Editing a minibinder against a MazG domain

The target was a MazG nucleotide pyrophosphohydrolase domain from Pseudomonadota. Its binding site is mostly helical, with a cluster of lysines and arginines alongside exposed nonpolar side chains.

Target sequence: MEMKERQQIQYEHDMKNHFDILSLSRLDRLKHYGLHFAKYAGRFARGREEIKSRNDTLVDAFLVALSTANALNQKLPEEVALIGDIPSELAFTDYAGRFADACEKIDHLEEFRSIALDANAAIMDWILRSGMAQGVDLDTLAEERRKQLSRRAVYAPGS

The starting minibinder, 86 residues long: GEEVEYSPGMTPEDKLALLYRAAMARLRRKFGVPPGSSSDDDDEEDEQLPPEFRRRRARINELFYQAQKSPEPLDIAALHRAVFDQ

A model of the two together, with the target as the first chain:
Amino acid sequence: MEMKERQQIQYEHDMKNHFDILSLSRLDRLKHYGLHFAKYAGRFARGREEIKSRNDTLVDAFLVALSTANALNQKLPEEVALIGDIPSELAFTDYAGRFADACEKIDHLEEFRSIALDANAAIMDWILRSGMAQGVDLDTLAEERRKQLSRRAVYAPGS
Amino acid sequence: GEEVEYSPGMTPEDKLALLYRAAMARLRRKFGVPPGSSSDDDDEEDEQLPPEFRRRRARINELFYQAQKSPEPLDIAALHRAVFDQ
């Protein structure tokens, strides 16, 4: 699946299921996503003590990175920068920290934006390489995850 | 209905966001669900919320989604009635 299509599917999902977040200012939306990346770094660090599997966390990070790109008006690269190496979970933490740096500087004009763009692209590249290394189909897992999240927003008509 | 006060110069998007927050604040008060008591990606925490709260939240989300997708101009008064008078 092409990255442009992934971003569009995520935008439609956010409109339907996460309007509380989409209704925030762009500044507050980016901070929200930064908190999620930090939360995912924490899930990876907990390892086997974490209730959510590593793949569940990877999928959640994938969805948030797509939402972040939409909030930034970012066109994420179609392909990973490097193939072969499994990126460490400390690398994900580094990229999440760099995104948090951008969030802190968000009141400072354009300098925060380039930092946010680079960090989110690195996060997405990490996610794609990790999925490839594990032989998982991120698009299929994302579709299933969106269905799970959508159950919160869809109940019997007239309720 | 719940009183929502709009400022001069608000875009339709701003009005929609304000109305949504008012609707959710009212719902949280009704069920004693404080802000931030559930995460948007933590299913187990969300499943512990009162079932009727979850149903009404889903109804609100659907109404706002349909309003955003509609080719018709935003009718904020109709949406307000659909959310607060039900």

The binder's first and third helices lay against target M15, F19 and S23, while an acidic stretch between them faced target K39, R43, R145 and R152. All structures and binding changes here were computed, not measured in the lab.

Trial 1 made the edits D41N and Y65F. Binder D41, in the loop, had formed salt bridges with target K39 and R43, and Y65, on helix 3, had rested on target M15 and K16. In silico, affinity declined relative to the starting design. The variant had no reliable pose, so its contacts were unknown. Neutralizing D41 plausibly cost the bridges, though the missing tyrosine hydroxyl may also have mattered.

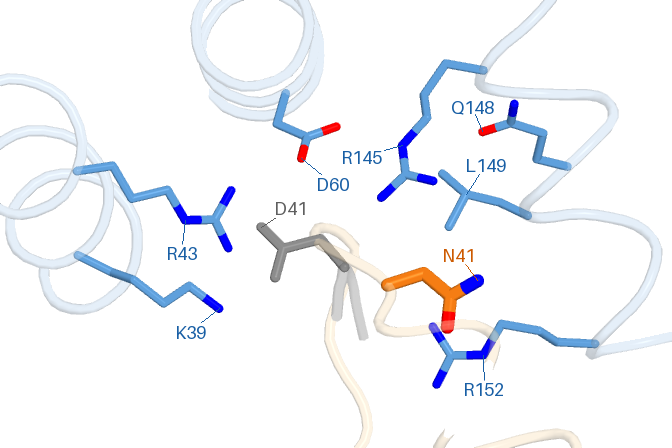
D41N, with the old side chain gray, the new one orange, and target residues including K39, R43 and R145 blue. Only one of the repeated predictions is pictured each time, with dashes for its possible hydrogen bonds; the text follows the consensus of the predictions, so the two can differ.

Trial 2 paired Y20V with D40H. On helix 1, Y20 had touched target F19 and D20, while loop residue D40 had hydrogen-bonded to target H32 and H36. Predicted binding was weaker, and the binder could not be placed with confidence. Valine may have covered too little surface, or histidine may have fitted poorly beside the target's histidines.

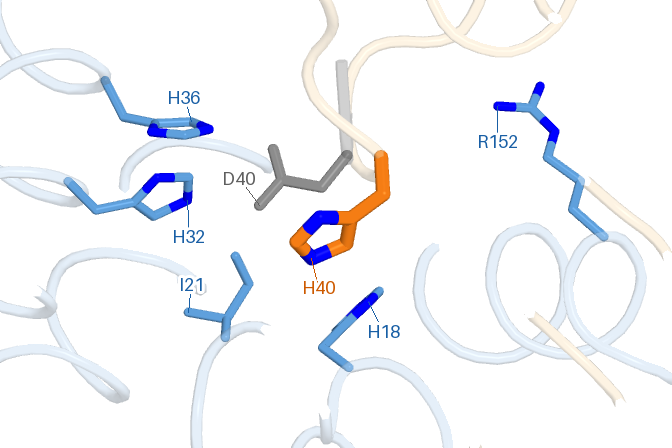
D40H with target H32, H36 and R152.

Trial 3 introduced R55N and N61L on helix 3. R55 had lacked a steady partner, and N61 had only grazed target K16, N17 and A153. The pair helped modelled binding and was carried forward. N55 lay against target Y155 and A156, hydrogen-bonding to the A156 backbone and S159, while L61 met target R152 and A153. Binder A58 and R59 also gained contacts, suggesting that the helix had settled more snugly against the target's tail.

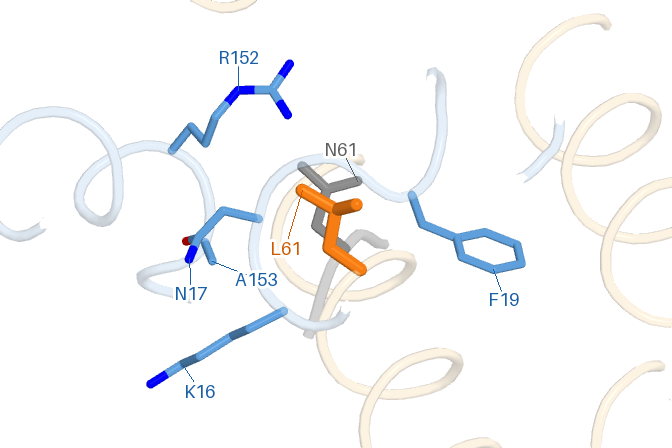
N61L with target K16, N17, R152 and A153.

Trial 4 combined D46F with the reversion L61N. D46, on helix 2, had brushed target R152, and L61 had leaned on target R152 and A153. Computed affinity fell below that of the best design so far. F46 packed against target R152, but N61 only skimmed target K16 and N17. Losing the leucine's nonpolar contacts probably outweighed anything the ring added.

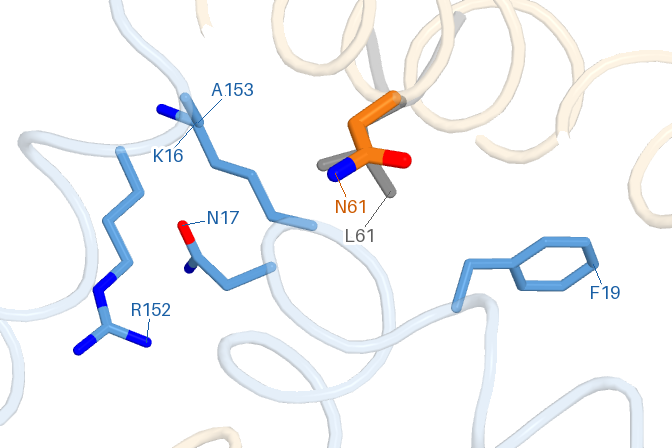
L61N with target K16, N17, R152 and A153.

Trial 5 tried Y20I and N55D. Y20 had contacted target F19 and D20, and N55 had engaged target Y155, A156 and S159. Binding after these edits was predicted to be weaker. I20 kept both partners, whereas D55 hardly reached the tail. Aspartate lacks asparagine's hydrogen-bond donor, which could explain the lost bond to the target backbone, although neither edit was tested alone.

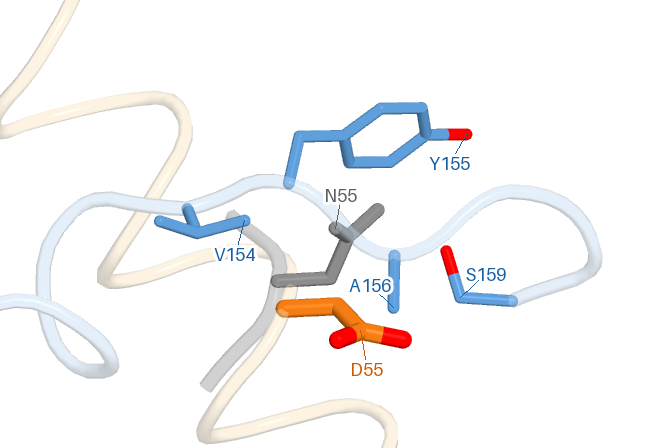
N55D with target V154, Y155, A156 and S159.

Trial 6 made L61V and F64I. L61 had sat against target R152 and A153, and F64 against target F19. The edits badly hurt modelled binding, leaving no dependable pose. Both replacements are smaller and branch near the backbone, so they may have shortened the helix's reach or reduced its stability.

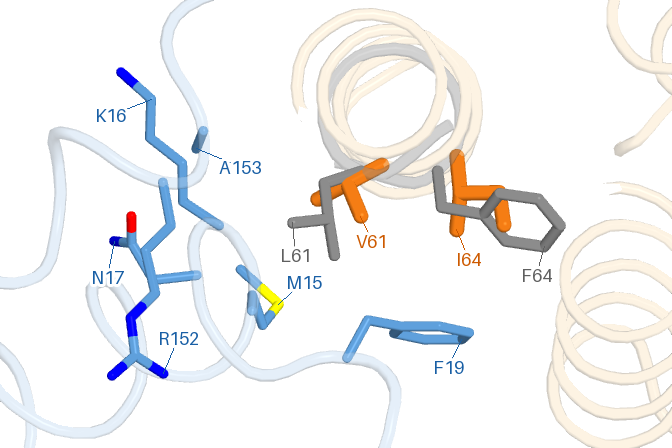
L61V and F64I with target F19, R152 and A153.

Trial 7 brought in A58T and F64L. A58 had nestled among target A153, V154 and Y155, while F64 had met target F19. In silico, affinity dropped far below the best design so far, with no trustworthy placement. Threonine may have crowded a tight spot, or target F19 may favor an aromatic partner.

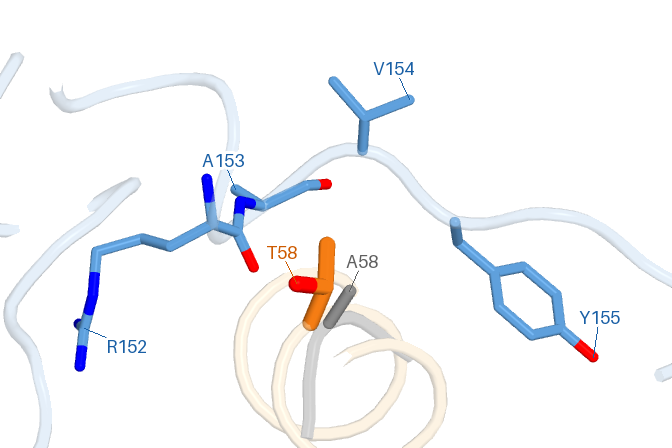
A58T laid onto the earlier design's pose, with target A153, V154 and Y155.

Trial 8 tested S39W and Y65E. Loop residue S39 had lightly touched target K39. Y65 had packed against target M15 and K16 and by now hydrogen-bonded to target E12. Predicted binding was much weaker, and the pose was uncertain. Glutamate could have sacrificed packing and repelled target E12, while tryptophan may have been too bulky for the loop.

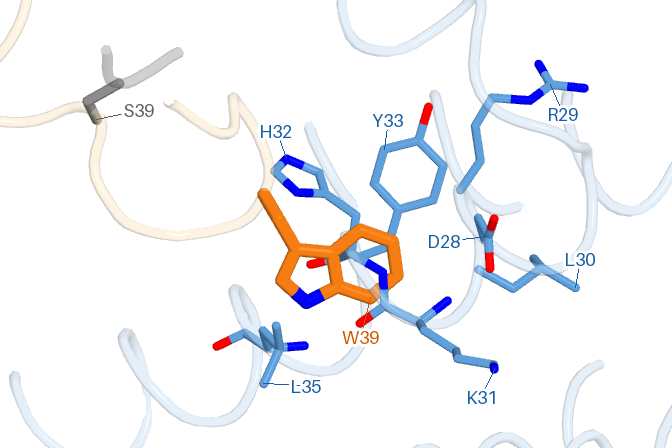
S39W laid onto the earlier design's pose, with target K31, H32 and L35.

Trial 9 paired D41W with Y65D. D41 had bridged target K39 and R43 and hydrogen-bonded to target Y40, while Y65 had contacted target E12, M15 and K16. The pair severely hurt computed binding. No reliable contacts emerged, but a likely reading is that a ring suited the charged site poorly, an acid suited the packing site poorly, or both.

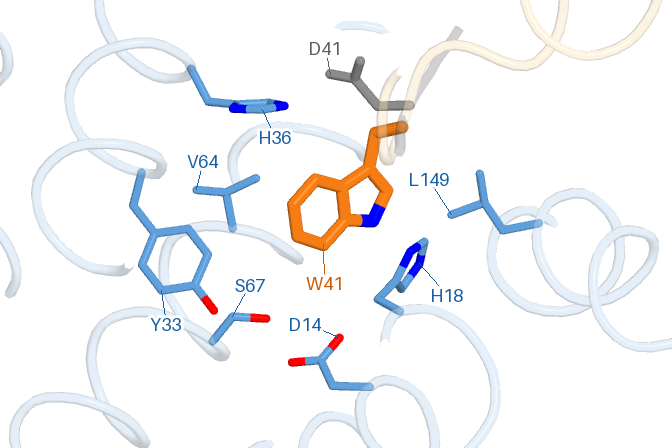
D41W with target H18, Y33, H36 and L149.

Trial 10 made S39M and D46Y. S39 and D46 had made only glancing contact with target K39 and R152, respectively. Modelled affinity improved, and this became the best design so far. M39 formed a backbone hydrogen bond with target R152, as did its neighbor D40, and Y46 lay against that arginine. Aromatic rings pack well on arginine, and the loop may also have seated better, so either edit could have contributed.

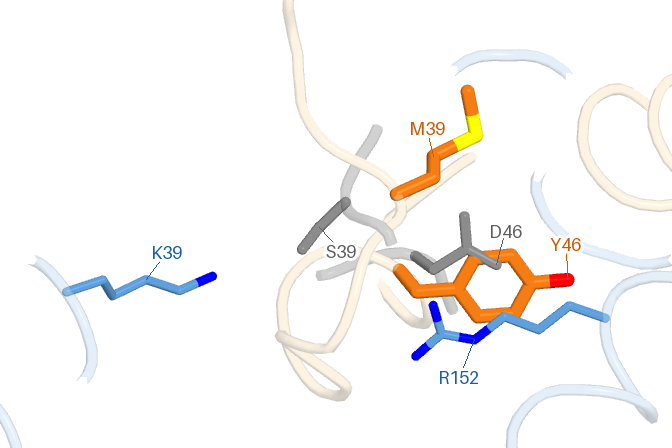
S39M and D46Y with target K39 and R152.

Trial 11 introduced M24L and Q68M. M24, on helix 1, had no lasting target contact. Q68, on helix 3, had touched target M15 and F19 and hydrogen-bonded to the M15 backbone. Expected binding was far weaker, with no settled pose. Methionine cannot donate glutamine's hydrogen bond, though M24L might instead have disturbed the binder's own fold.

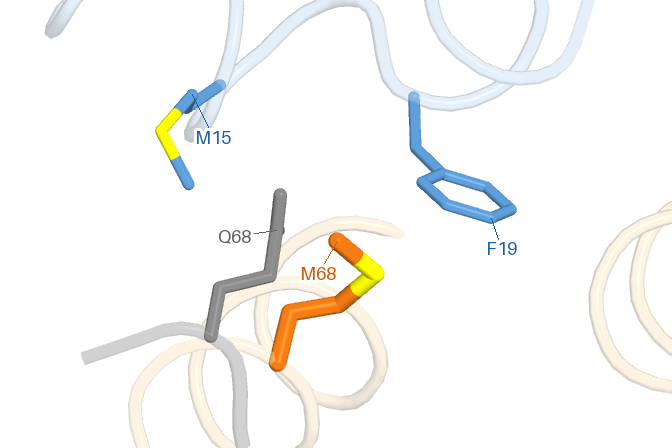
Q68M with target M15 and F19.

Trial 12 combined Y20K and D40Y. Y20 had rested on target F19 and D20, and D40 had hydrogen-bonded to target H36 and, through backbone, R152. These edits greatly hurt predicted binding and left the placement unclear. As in trial 2, the cost may have come from removing the ring beside target F19 or from adding bulk to the loop.

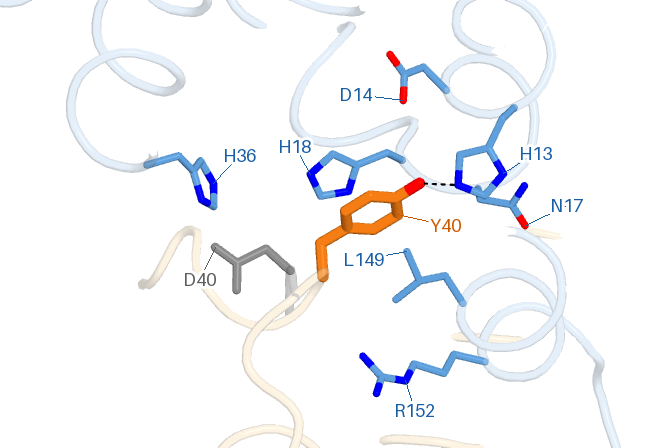
D40Y with target H18, H36 and R152.

Trial 13 tried R21L and D41A. R21, on helix 1, had by then only skimmed target D20, S23 and L24, while D41 had retained its bonds to target K39, Y40 and R43. In silico, affinity declined steeply from the best design so far, and no pose was convincing. Alanine cannot make those side-chain bonds, so it seemed the likelier cause.

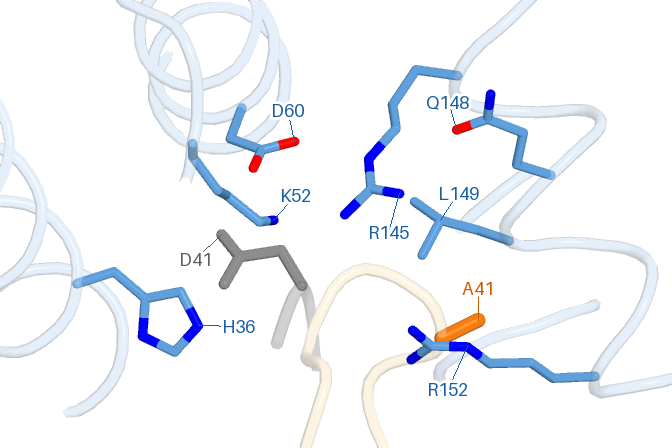
D41A laid onto the earlier design's pose, with target H36, K52, D60 and R145.

Trial 14 made K15E and R28E on helix 1, where neither residue had steadily touched the target. Predicted binding was stronger, and both edits were kept. The glutamates found no steady partners either. Elsewhere, binder Y20 reached target S23, and binder S38 and M39 reached target D20, while binder D40 let go of target H36. Extra negative charge may have suited the basic site, but direct contacts did not explain the gain.

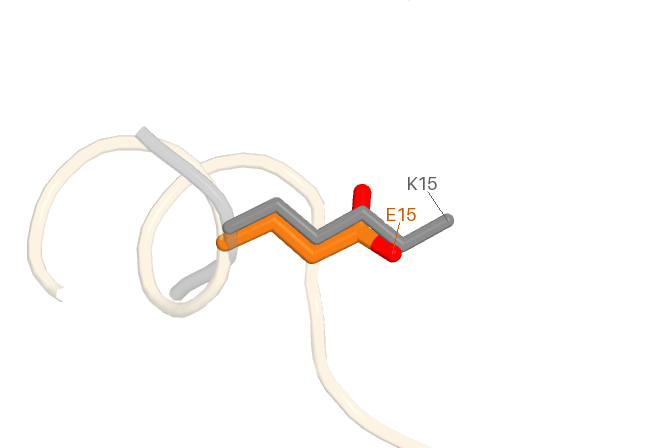
K15E, with no target residue near enough to draw.

Trial 15 tested D41Q and D43E. D41 had formed salt bridges with target K39 and R43, and D43, on helix 2, with target R145 and R152. The pair hurt modelled binding by a wide margin. Q41 kept only a backbone hydrogen bond with target R152, and E43 bridged only to target R145. The network apparently depended on charge at position 41, short side chains, or both.

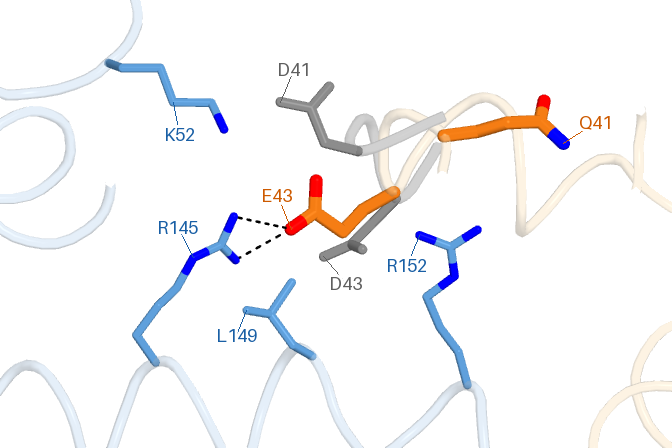
D41Q and D43E, with the old binder laid onto the new pose, beside target K52, R145 and R152.

Trial 16 paired two loop edits, E3K and S38A. E3 had no regular target partner, and S38 had hydrogen-bonded to target D20. Computed affinity rose above that of the best design so far, so both edits stayed. K3 made no steady contact and A38 merely grazed target D20 and R152, but binder Y20 now hydrogen-bonded to target D20. That exchange of partners did not clearly account for the improvement.

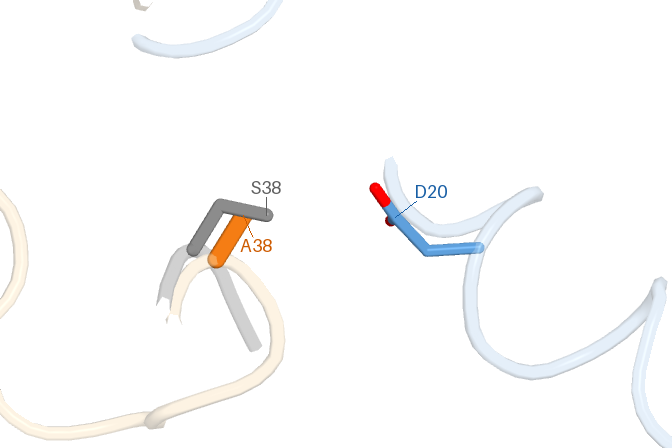
S38A with target D20.

The overall best design came from trial 16 and carried E3K, K15E, R28E, S38A, S39M, D46Y, R55N and N61L. It was predicted to bind far better than the start, with a confidently modelled interface.

Final sequence: GEKVEYSPGMTPEDELALLYRAAMARLERKFGVPPGSAMDDDDEEYEQLPPEFRNRRARILELFYQAQKSPEPLDIAALHRAVFDQ

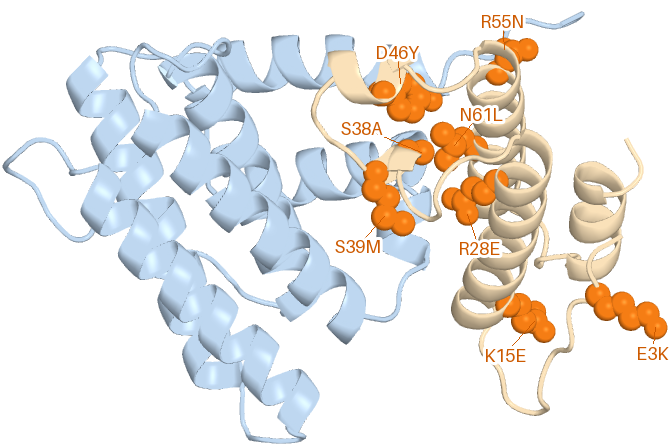
The final complex, with the target pale blue, the binder pale orange, and side chains that differ from the start as orange spheres.

The predictions favored short acidic side chains facing the target's basic cluster, with binder D41 at target K39 and R43, and binder D43 at target R145 and R152. Nearby, they favored keeping binder D40, with methionine at position 39 against target I21, L24 and H32, and tyrosine at 46 against target R152. Along the target's tail, the preferred binder residues were a hydrogen-bonding amide at 55, a small alanine at 58 and a leucine at 61. Around target M15 and F19, they were aromatic Y20, F64 and Y65, together with the amide of Q68.

The predictions argued against removing the charge at binder position 41, placing rings at 40, putting acids at 55 or 65, or shrinking 20, 61 or 64. Because every edit came with a partner, these preferences remain inferences, best supported where several trials agreed, as at D41.